Scientist: How does an antibody grip a surface where greasy methionines and valines lie among small hydroxyl groups, exposed backbone and charges of both signs? That is the problem at this site on an antibiotic biosynthesis monooxygenase family protein from Gammaproteobacteria.

The target is: MSNVIEIVQFQTKKGVQSTDFIRAAEPIGSWVMAQPGFLYRSLSQDEQGVWRDVVYWNSMDDAKKASEAFMREHGQSDFMTMIETSSVEMNHSCVVQSQMAECN

The starting antibody Fv is: VH: EVQLVESGGGLVQPGGSLRLSCEASEISSDIYFMNWVRQAPGKGLEWVSIILTDGTTKYADSVKGRFTISRDNSKNTMYLQMNSLRAEDTAVYYCARYHVFMNPLFWGQGTLVTVSS VL: QSVLTQPPSVSAAPGQKVTISCSGSSSIIGRYQISWYQQLPGTAPKLLIYDNSSRASGIPDRFSGSKSGTSATLGITGLQTGDEADYYCGTFDHSRKVWVFGGGTKLTVL

The predicted pose of the binder on its target:
């Protein structure tokens, strides 16, 4: 089984401040860390204001189970209500090679 | 599991009008793009229209100006108003639902529209 | 204008393997995730594969999908007479917010 990258790209709704969205994302970050198969997550925003939520999972099965649980448990969260869902694009990629910086 | 149920198909003369409905049992519609896809007898799938979560609508060129997609969130229902119908609009019309966070497109069972004199 | 192109038909004997191709422009199939749909005679289309290679719930692992460049492939192994159907590839064009479908492939199991 290969590790999987889940990438969700989106914009927030008009009037949502980045600092408010980051605060709303904190409980989501804590939740995702507890999910079976979680490996790593980063949440970033580019200069056009586009957000990318990137999560590494141990398997596709783990990623799909987490997505189902997320919709069930956090579908009405502040985090979700701030997302402009008409802008969402979600993809998965199988990890075929990976390197991590050494701790030094 | 959520099911999609289309209704409103039938026999209509050219130039006539028909309104299709698609009902879903799930209350939340903030994560789904809703579509109409049609299939003429013996032909392939033809995308017809979409309504996004922000209310934006798009149409295939073959139906622009004649068909209008809409939704009523209070009833978990999507509609397709079809005006100025033509013989080439004869098809089975499918409701199809796209989950924006999980990417699958799921289909209803379809409703038949026949445009014939 | 070219959309997603599929062979009009394929055939193979029970127990064999078949592949169905789907090709298109780099701006559509090269950029976006491909899904596959099975339409048994007289029925609605049913999702088989989404995200290029992910099987829908209840779909056996003898169905597989892959994408490379501007070509996607549906593979079916251990063919059964019940696999005789029309198969469509499709993708959501995120830039235009429209669905694009291939012309369909009729699978005959001989």
């Amino acid at each position: 089984m290969s590790n999987v990258i889940e990438i969700v790209q989106f914009q927030t709704k008009k009037g949502v401040q980045s600092t408010d969205f980051i605060r709303a994302a904190e409980p989501i970050g804590s939740w995702v860390m507890a999910q079976p198969g979680f490996l790593y997550r980063s949440l970033s925003q580019d200069e056009q204001g586009v957000w990318r939520d990137v999560v590494y999972w141990n398997s596709m099965d783990d990623a799909k189970k987490a997505s189902e649980a997320f919709m069930r448990e956090h579908g009405q969260s502040d985090f979700m209500t701030m997302i402009e869902t008409s802008s969402v694009e979600m993809n998965h990629s199988c990890v075929v090679q990976s390197q991590m910086a050494e701790c030094n | 599991e959520v099911q999609l149920v289309e209704s409103g198909g039938g026999l209509v003369q050219p130039g006539g009008s028909l309104r299709l409905s698609c009902e879903a049992s799930e209350i939340s519609s903030d994560i789904y793009f809703m579509n109409w896809v049609r299939q003429a007898p013996g032909k392939g799938l033809e995308w017809v229209s979409i309504i996004l979560t922000d209310g934006t609508t798009k149409y295939a060129d073959s139906v622009k100006g004649r068909f209008t997609i809409s939704r009523d969130n209070s009833k978990n229902t999507m509609y397709l108003q079809m005006n100025s119908l033509r013989a080439e609009d004869t098809a089975v019309y499918y409701c199809a639902r796209y989950h924006v966070f999980m990417n699958p497109l799921f289909w209803g069972q379809g409703t038949l529209v026949t445009v014939s004199s | 204008q070219s959309v997603l192109t599929q062979p009009p038909s394929v055939s193979a004997a029970p127990g064999q393997k078949v592949t169905i191709s789907c090709s298109g422009s780099s701006s559509i199939i090269g950029r976006y995730q491909i899904s596959w749909y099975q339409q048994l005679p007289g029925t609605a289309p049913k999702l088989l594969i989404y995200d290029n290679s992910s099987r829908a719930s209840g779909i056996p692992d003898r169905f597989s999908g892959s994408k490379s460049g501007t070509s996607a492939t549906l593979g079916i192994t251990g063919l059964q007479t019940g696999d005789e159907a029309d198969y469509y590839c499709g993708t959501f064009d995120h830039s235009r917010k429209v669905w694009v479908f291939g012309g369909g492939t009729k699978l005959t199991v001989l």

Colleague: Burying the nonpolar groups is generally favorable, but polar groups that lose their water need new partners. Every structure and binding outcome here is computed rather than measured. Binder residues carry the label VH or VL, and numbering is sequential along each chain. We compare each variant with the parent, the best design so far.

Scientist: Could VL Ile34Val + VL Ala56Pro boost affinity for the target?

Colleague: Yes, the pair is predicted to boost binding, and this variant becomes the parent. VL position 34 lies in CDR-L1 and VL position 56 in CDR-L2. Neither keeps up a contact with the target before or after, so the contacts do not explain the gain.

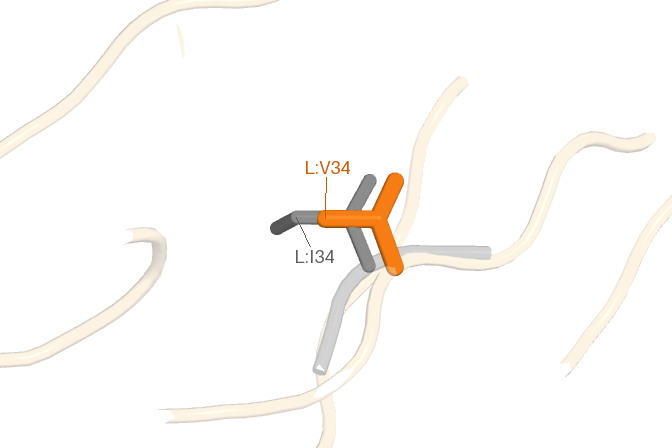
VL Ile34Val has no target residue near enough to draw; close-ups show old side chains in gray, new ones in orange and target residues in blue. Only one of the repeated predictions is pictured each time, with dashes for its possible hydrogen bonds; the description keeps to bonds found in a majority of the models.

Scientist: Would you expect VH Phe101Met + VL Tyr32Lys to destabilise the complex?

Colleague: Yes, I expect a less stable complex, so the parent stays. In CDR-H3, VH Phe101 nestles against target Met71, Met80, Thr85 and Val88, and methionine keeps all but Thr85. In CDR-L1, lysine loses the contact of VL Tyr32 with target Glu89. Losing either aromatic ring could be responsible.

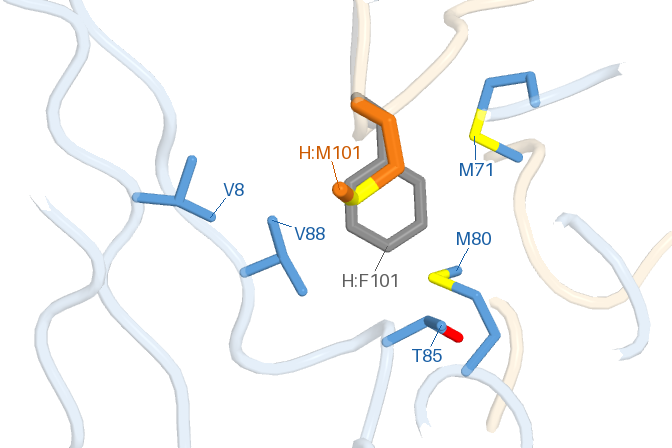
VH Phe101Met is shown with target Val8, Met71, Met80, Thr85 and Val88.

Scientist: Would ordering VH Asp54Ser + VL Tyr50Pro give me a better binder than I have now?

Colleague: No, the prediction is a worse one. VH Asp54 in CDR-H2 hydrogen-bonds to target Ser86, though it sits near the like charge of target Glu84. Serine removes that repulsion but also the bond. Framework VL Tyr50 only grazes target Lys64, yet proline there might distort the backbone, so either substitution could contribute.

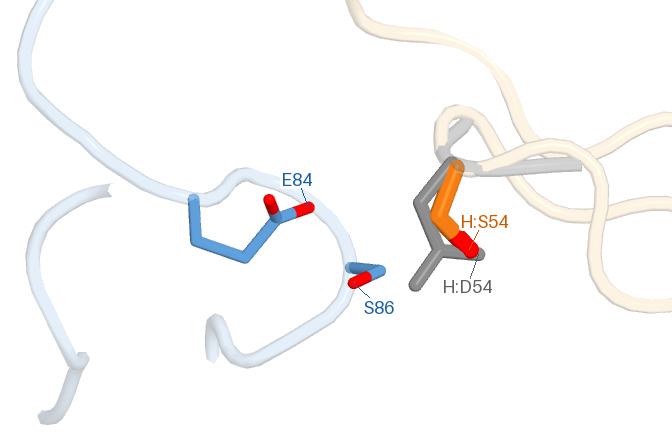
VH Asp54Ser is shown with target Glu84 and Ser86.

Scientist: Does VH Pro104Glu + VL Val98Ile make this a weaker binder?

Colleague: No, it is modelled as a stronger one, and both substitutions are carried forward. These CDR-H3 and CDR-L3 positions have no lasting target contact in either form. Elsewhere, VL Arg55 gains a backbone hydrogen bond to target Lys64, which suggests an indirect adjustment of the fit.

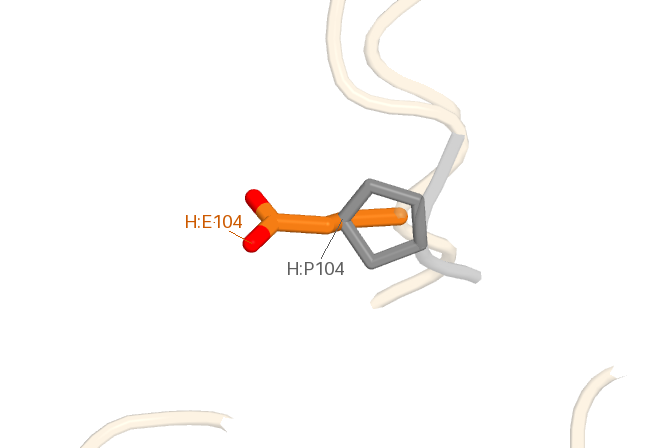
VH Pro104Glu is shown with no target residue near enough to draw.

Scientist: Could VH Asp54Ile + VL Asp51His boost binding?

Colleague: No, predicted binding falls sharply. In the parent, VH Asp54 hydrogen-bonds to target Ser86, and VL Asp51 in CDR-L2 to target His92. The variant cannot be placed reliably on the target, so its contacts are unknown. Isoleucine's side chain cannot hydrogen-bond and histidine changes both shape and charge, so either is a plausible cause.

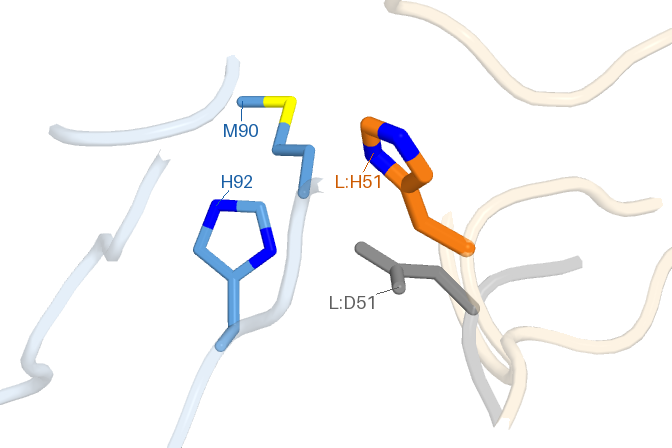
VL Asp51His is shown with target Met90 and His92.

Scientist: Would VH Phe101Tyr + VH Asn103Tyr destabilise the complex?

Colleague: No, computed stability is about the same, and the parent stays. VH Tyr101 still lies against target Met71, Met80, Thr85 and Val88, giving up Val8 and Ile83 while adding Met90 and a hydrogen bond to Thr85. VH Tyr103 rests against target Met90, where asparagine bonds to the backbone.

Nearby, VH Thr53 switches a hydrogen bond from target Thr85 to Glu84, and VH Val100 shifts from target Val88 to Thr85. VH Met102 reaches target Glu68, and VL Gln33 loses its bond to target Asn91. Gains and losses seem to cancel.

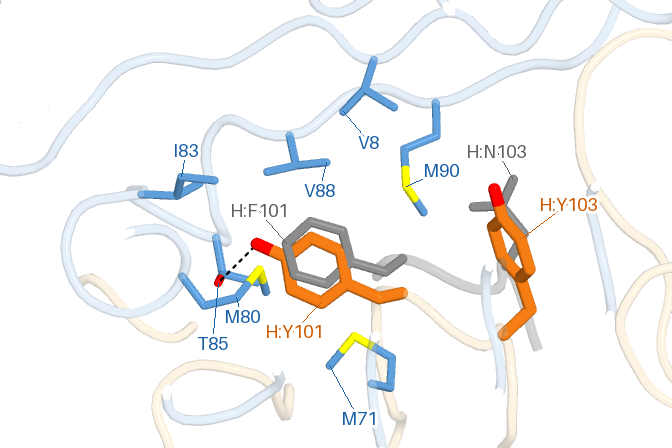
VH Phe101Tyr + VH Asn103Tyr is shown with target Val8, Met71, Met80, Ile83, Thr85, Val88 and Met90.

Scientist: Would ordering VH Phe101Arg give me a better binder?

Colleague: No, a far worse one is predicted. Arginine forms a salt bridge with target Glu6 and a hydrogen bond with target Ser67. It still touches target Val8 and Met71, but loses Met80, Ile83, Thr85 and Val88. New polar bonds apparently cannot repay the loss of a ring covering this largely nonpolar patch.

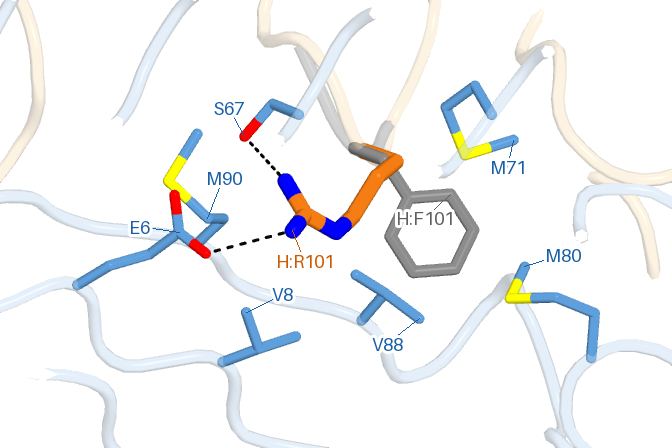
VH Phe101Arg is shown with target Glu6, Val8, Ser67, Met71, Met80, Val88 and Met90.

Scientist: Does VH Asp54Tyr + VH Val100Arg weaken the binder?

Colleague: Yes, it is predicted to be much weaker. The substitutions remove the carboxylate that bonds to target Ser86 and the compact CDR-H3 side chain that leans on target Val88. No trustworthy bound arrangement emerges. Both replacements are larger and might crowd the interface, but their effects cannot be separated.

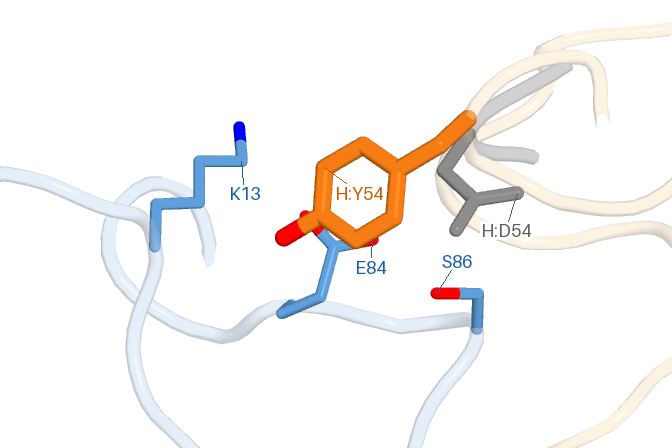
VH Asp54Tyr, laid onto the parent's pose, is shown with target Lys13, Glu84 and Ser86.

Scientist: Could VH Phe101Gly raise the affinity?

Colleague: No, modelled binding drops steeply, and the binder's placement becomes uncertain. Glycine has no side chain to fill the space among target Val8, Met71, Met80, Ile83, Thr85 and Val88, and it may loosen the loop. As a lone substitution, it points to the ring as an anchor.

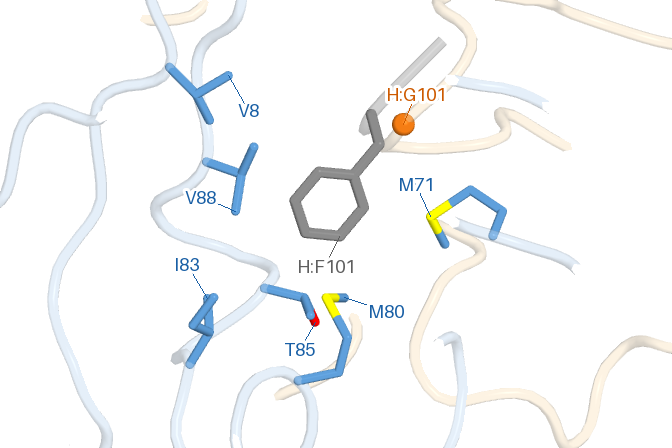
VH Phe101Gly is shown with target Val8, Met71, Met80, Ile83, Thr85 and Val88.

Scientist: Would you expect VH Met102Ser to destabilise the complex?

Colleague: No, the complex is predicted to be stabilised, and this becomes the parent. Methionine at this CDR-H3 position lies against target Ser67, whereas serine only brushes target Met90. VL Asp51 gains a salt bridge with target Lys64, while VL Arg55 loses its backbone bond to that lysine. A small polar residue may let the neighboring loops settle more favorably.

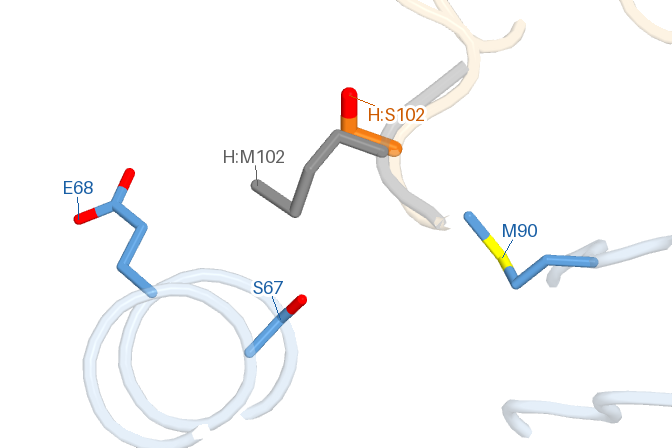
VH Met102Ser is shown with target Ser67, Glu68 and Met90.

Scientist: Would I get a better binder by ordering VH Thr53Leu + VL Asp51Gln?

Colleague: No, expect a far worse one, with no dependable structure for the complex. VH Thr53 in CDR-H2 hydrogen-bonds to target Thr85 and the backbone of Ser86, and leucine lacks its hydroxyl. VL Asp51 pairs with target Lys64 and His92, and neutral glutamine cannot form the salt bridge. Either loss could matter.

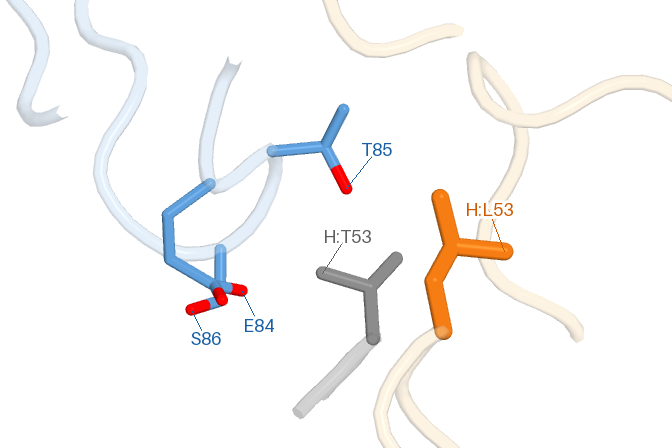
VH Thr53Leu is shown with target Glu84, Thr85 and Ser86.

Scientist: Does VH His99Thr + VL Asp51Ala make the binder weaker?

Colleague: Yes, far weaker in the prediction. Threonine in CDR-H3 loses the contact of VH His99 with target Met71, and alanine loses the links to target Lys64 and His92. VH Ile31 now reaches target Met71, evidently without compensating. Suspicion grows around VL Asp51, though each of its replacements comes with another substitution.

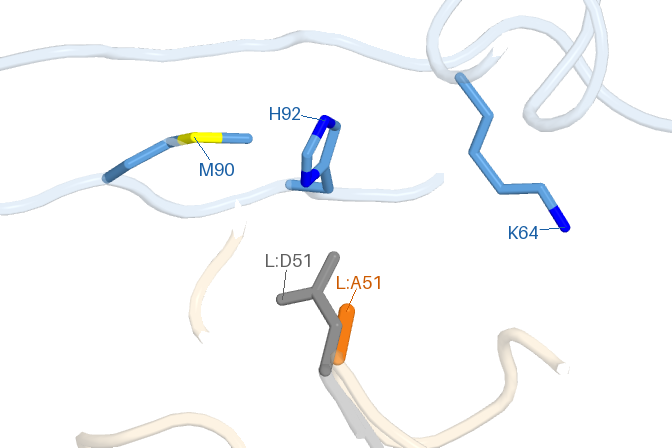
VL Asp51Ala is shown with target Lys64, Met90 and His92.

Scientist: Could VH Met34Asp + VL Ile29Leu boost binding?

Colleague: No, predicted binding stays about level, and the parent is kept. These CDR-H1 and CDR-L1 positions make no persistent target contact before or after. That does not tell us whether the antibody's fold tolerates a charge in place of methionine.

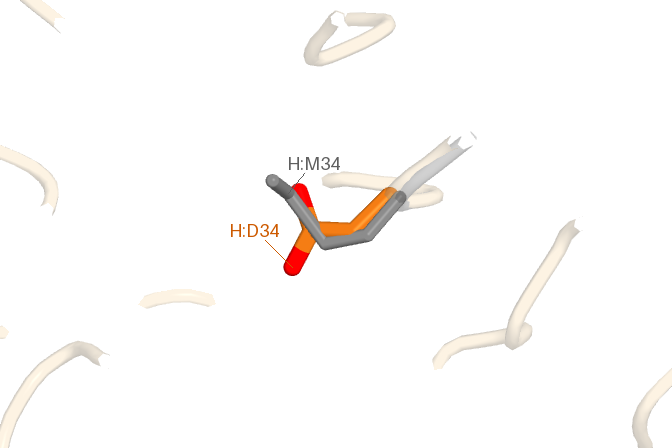
VH Met34Asp is shown with no target residue near enough to draw.

Scientist: Would VH Phe33Met + VL Lys97Ile destabilise the complex?

Colleague: Yes, the modelled complex is much less stable. VH Phe33 in CDR-H1 covers target Thr85 and Ser86, while methionine meets only Ser86. In CDR-L3, isoleucine loses the hydrogen bond from VL Lys97 to that serine's backbone.

VH Thr53 and VH Asp54 also lose their bonds to this stretch, although VH Asp30 and VH Ile31 gain packing with target Thr85 and Met71, respectively. The polar contacts here may depend on one another.

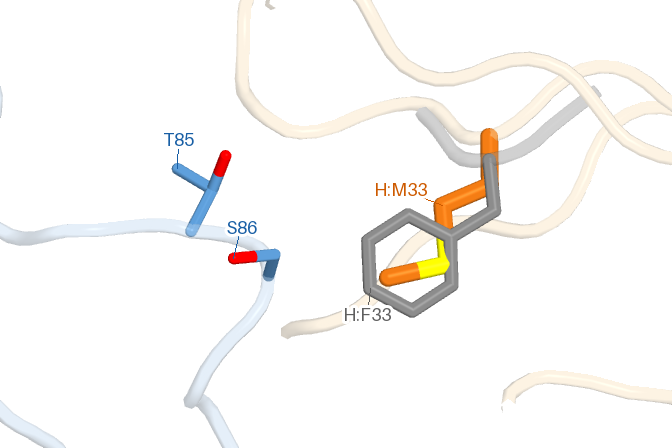
VH Phe33Met is shown with target Thr85 and Ser86.

Scientist: Would ordering VH Phe101Asn improve on the parent?

Colleague: No, it is computed to bind far worse, and its position on the target is unresolved. The parent's ring contacts target Val8, Met71, Met80, Thr85 and Val88. A short polar amide is probably a poor match for that mostly greasy surface.

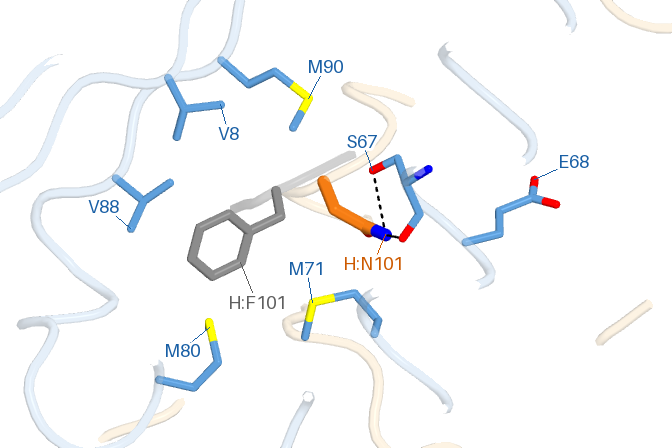
VH Phe101Asn is shown with target Val8, Ser67, Glu68, Met71, Met80, Val88 and Met90.

Scientist: Does VH Asp30Asn + VH Phe33His weaken binding?

Colleague: No, predicted binding is essentially unchanged, and the parent stays. In CDR-H1, VH Asn30 keeps the backbone bond to target Thr85 and trades a salt bridge with target Lys13 for another hydrogen bond to Thr85. VH His33 retains contact with target Ser86 but not Thr85. The new bond and a preserved flat ring may offset the losses.

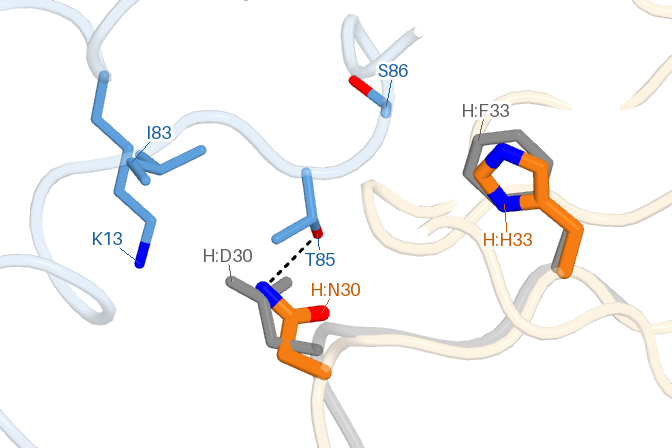
VH Asp30Asn + VH Phe33His is shown with target Lys13, Ile83, Thr85 and Ser86.

Scientist: Could VH Asn103Val boost affinity?

Colleague: No, it is expected to stay about level, so valine is not adopted. The hydrogen bond to the backbone of target Met90 gives way to packing against that residue, while VL Gln33 picks up a bond to the same residue's backbone. That exchange may explain the tolerance.

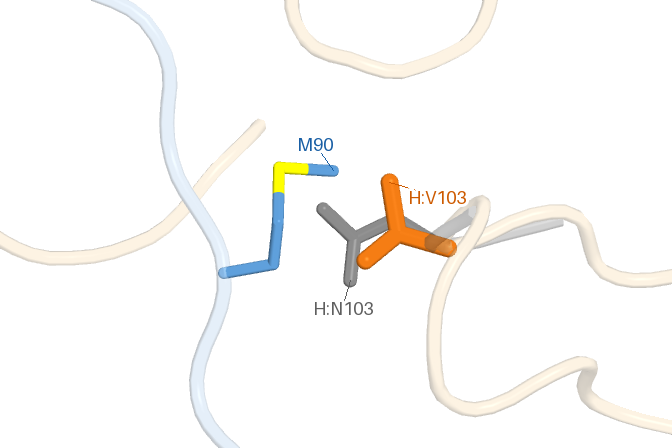
VH Asn103Val is shown with target Met90.

Scientist: Which design comes out best overall?

Colleague: The one carrying VH Met102Ser + VH Pro104Glu + VL Ile34Val + VL Ala56Pro + VL Val98Ile. It is predicted to bind far better than the start, with a confidently modelled interface.

Its sequence is: VH: EVQLVESGGGLVQPGGSLRLSCEASEISSDIYFMNWVRQAPGKGLEWVSIILTDGTTKYADSVKGRFTISRDNSKNTMYLQMNSLRAEDTAVYYCARYHVFSNELFWGQGTLVTVSS VL: QSVLTQPPSVSAAPGQKVTISCSGSSSIIGRYQVSWYQQLPGTAPKLLIYDNSSRPSGIPDRFSGSKSGTSATLGITGLQTGDEADYYCGTFDHSRKIWVFGGGTKLTVL

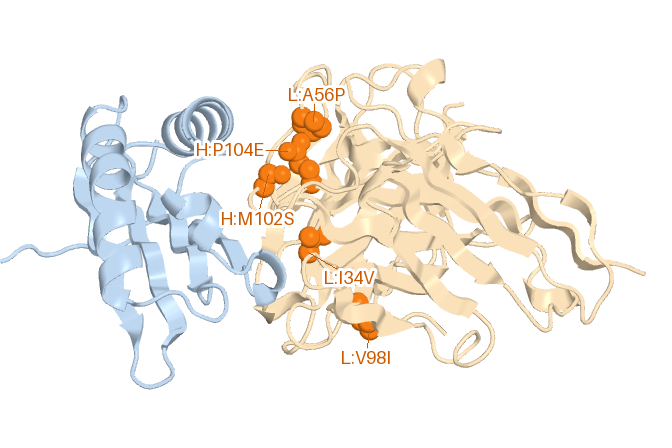
The whole final complex shows the target in pale blue and the binder in pale orange, with side chains that differ from the start as orange spheres.

Scientist: So what does this target want from a binder?

Colleague: The predictions most clearly favor an aromatic ring at VH position 101, against target Val8, Met71, Met80 and Val88. Phenylalanine serves, and tyrosine is tolerated alongside VH Asn103Tyr.

They also favor a polar network around target Thr85 and Ser86: a hydroxyl at VH Thr53, a carboxylate at VH Asp54 and a donor at VL Lys97, with a ring at VH position 33. VL Asp51 supplies an acid for target Lys64 and His92, while VH His99 and VH Val100 add packing beside the anchor. Support for all of these comes from paired substitutions, so it is less certain.

The predicted gains come from outside those main contacts, through a small serine at VH position 102 and paired changes at positions with no lasting target contact. VH position 103 accepts either hydrogen bonding or packing. The predictions favor varying such surroundings, while avoiding a tiny, small polar or positively charged residue at the anchor and substitutions that strip the target's Ser86, Lys64 or His92 of their partners.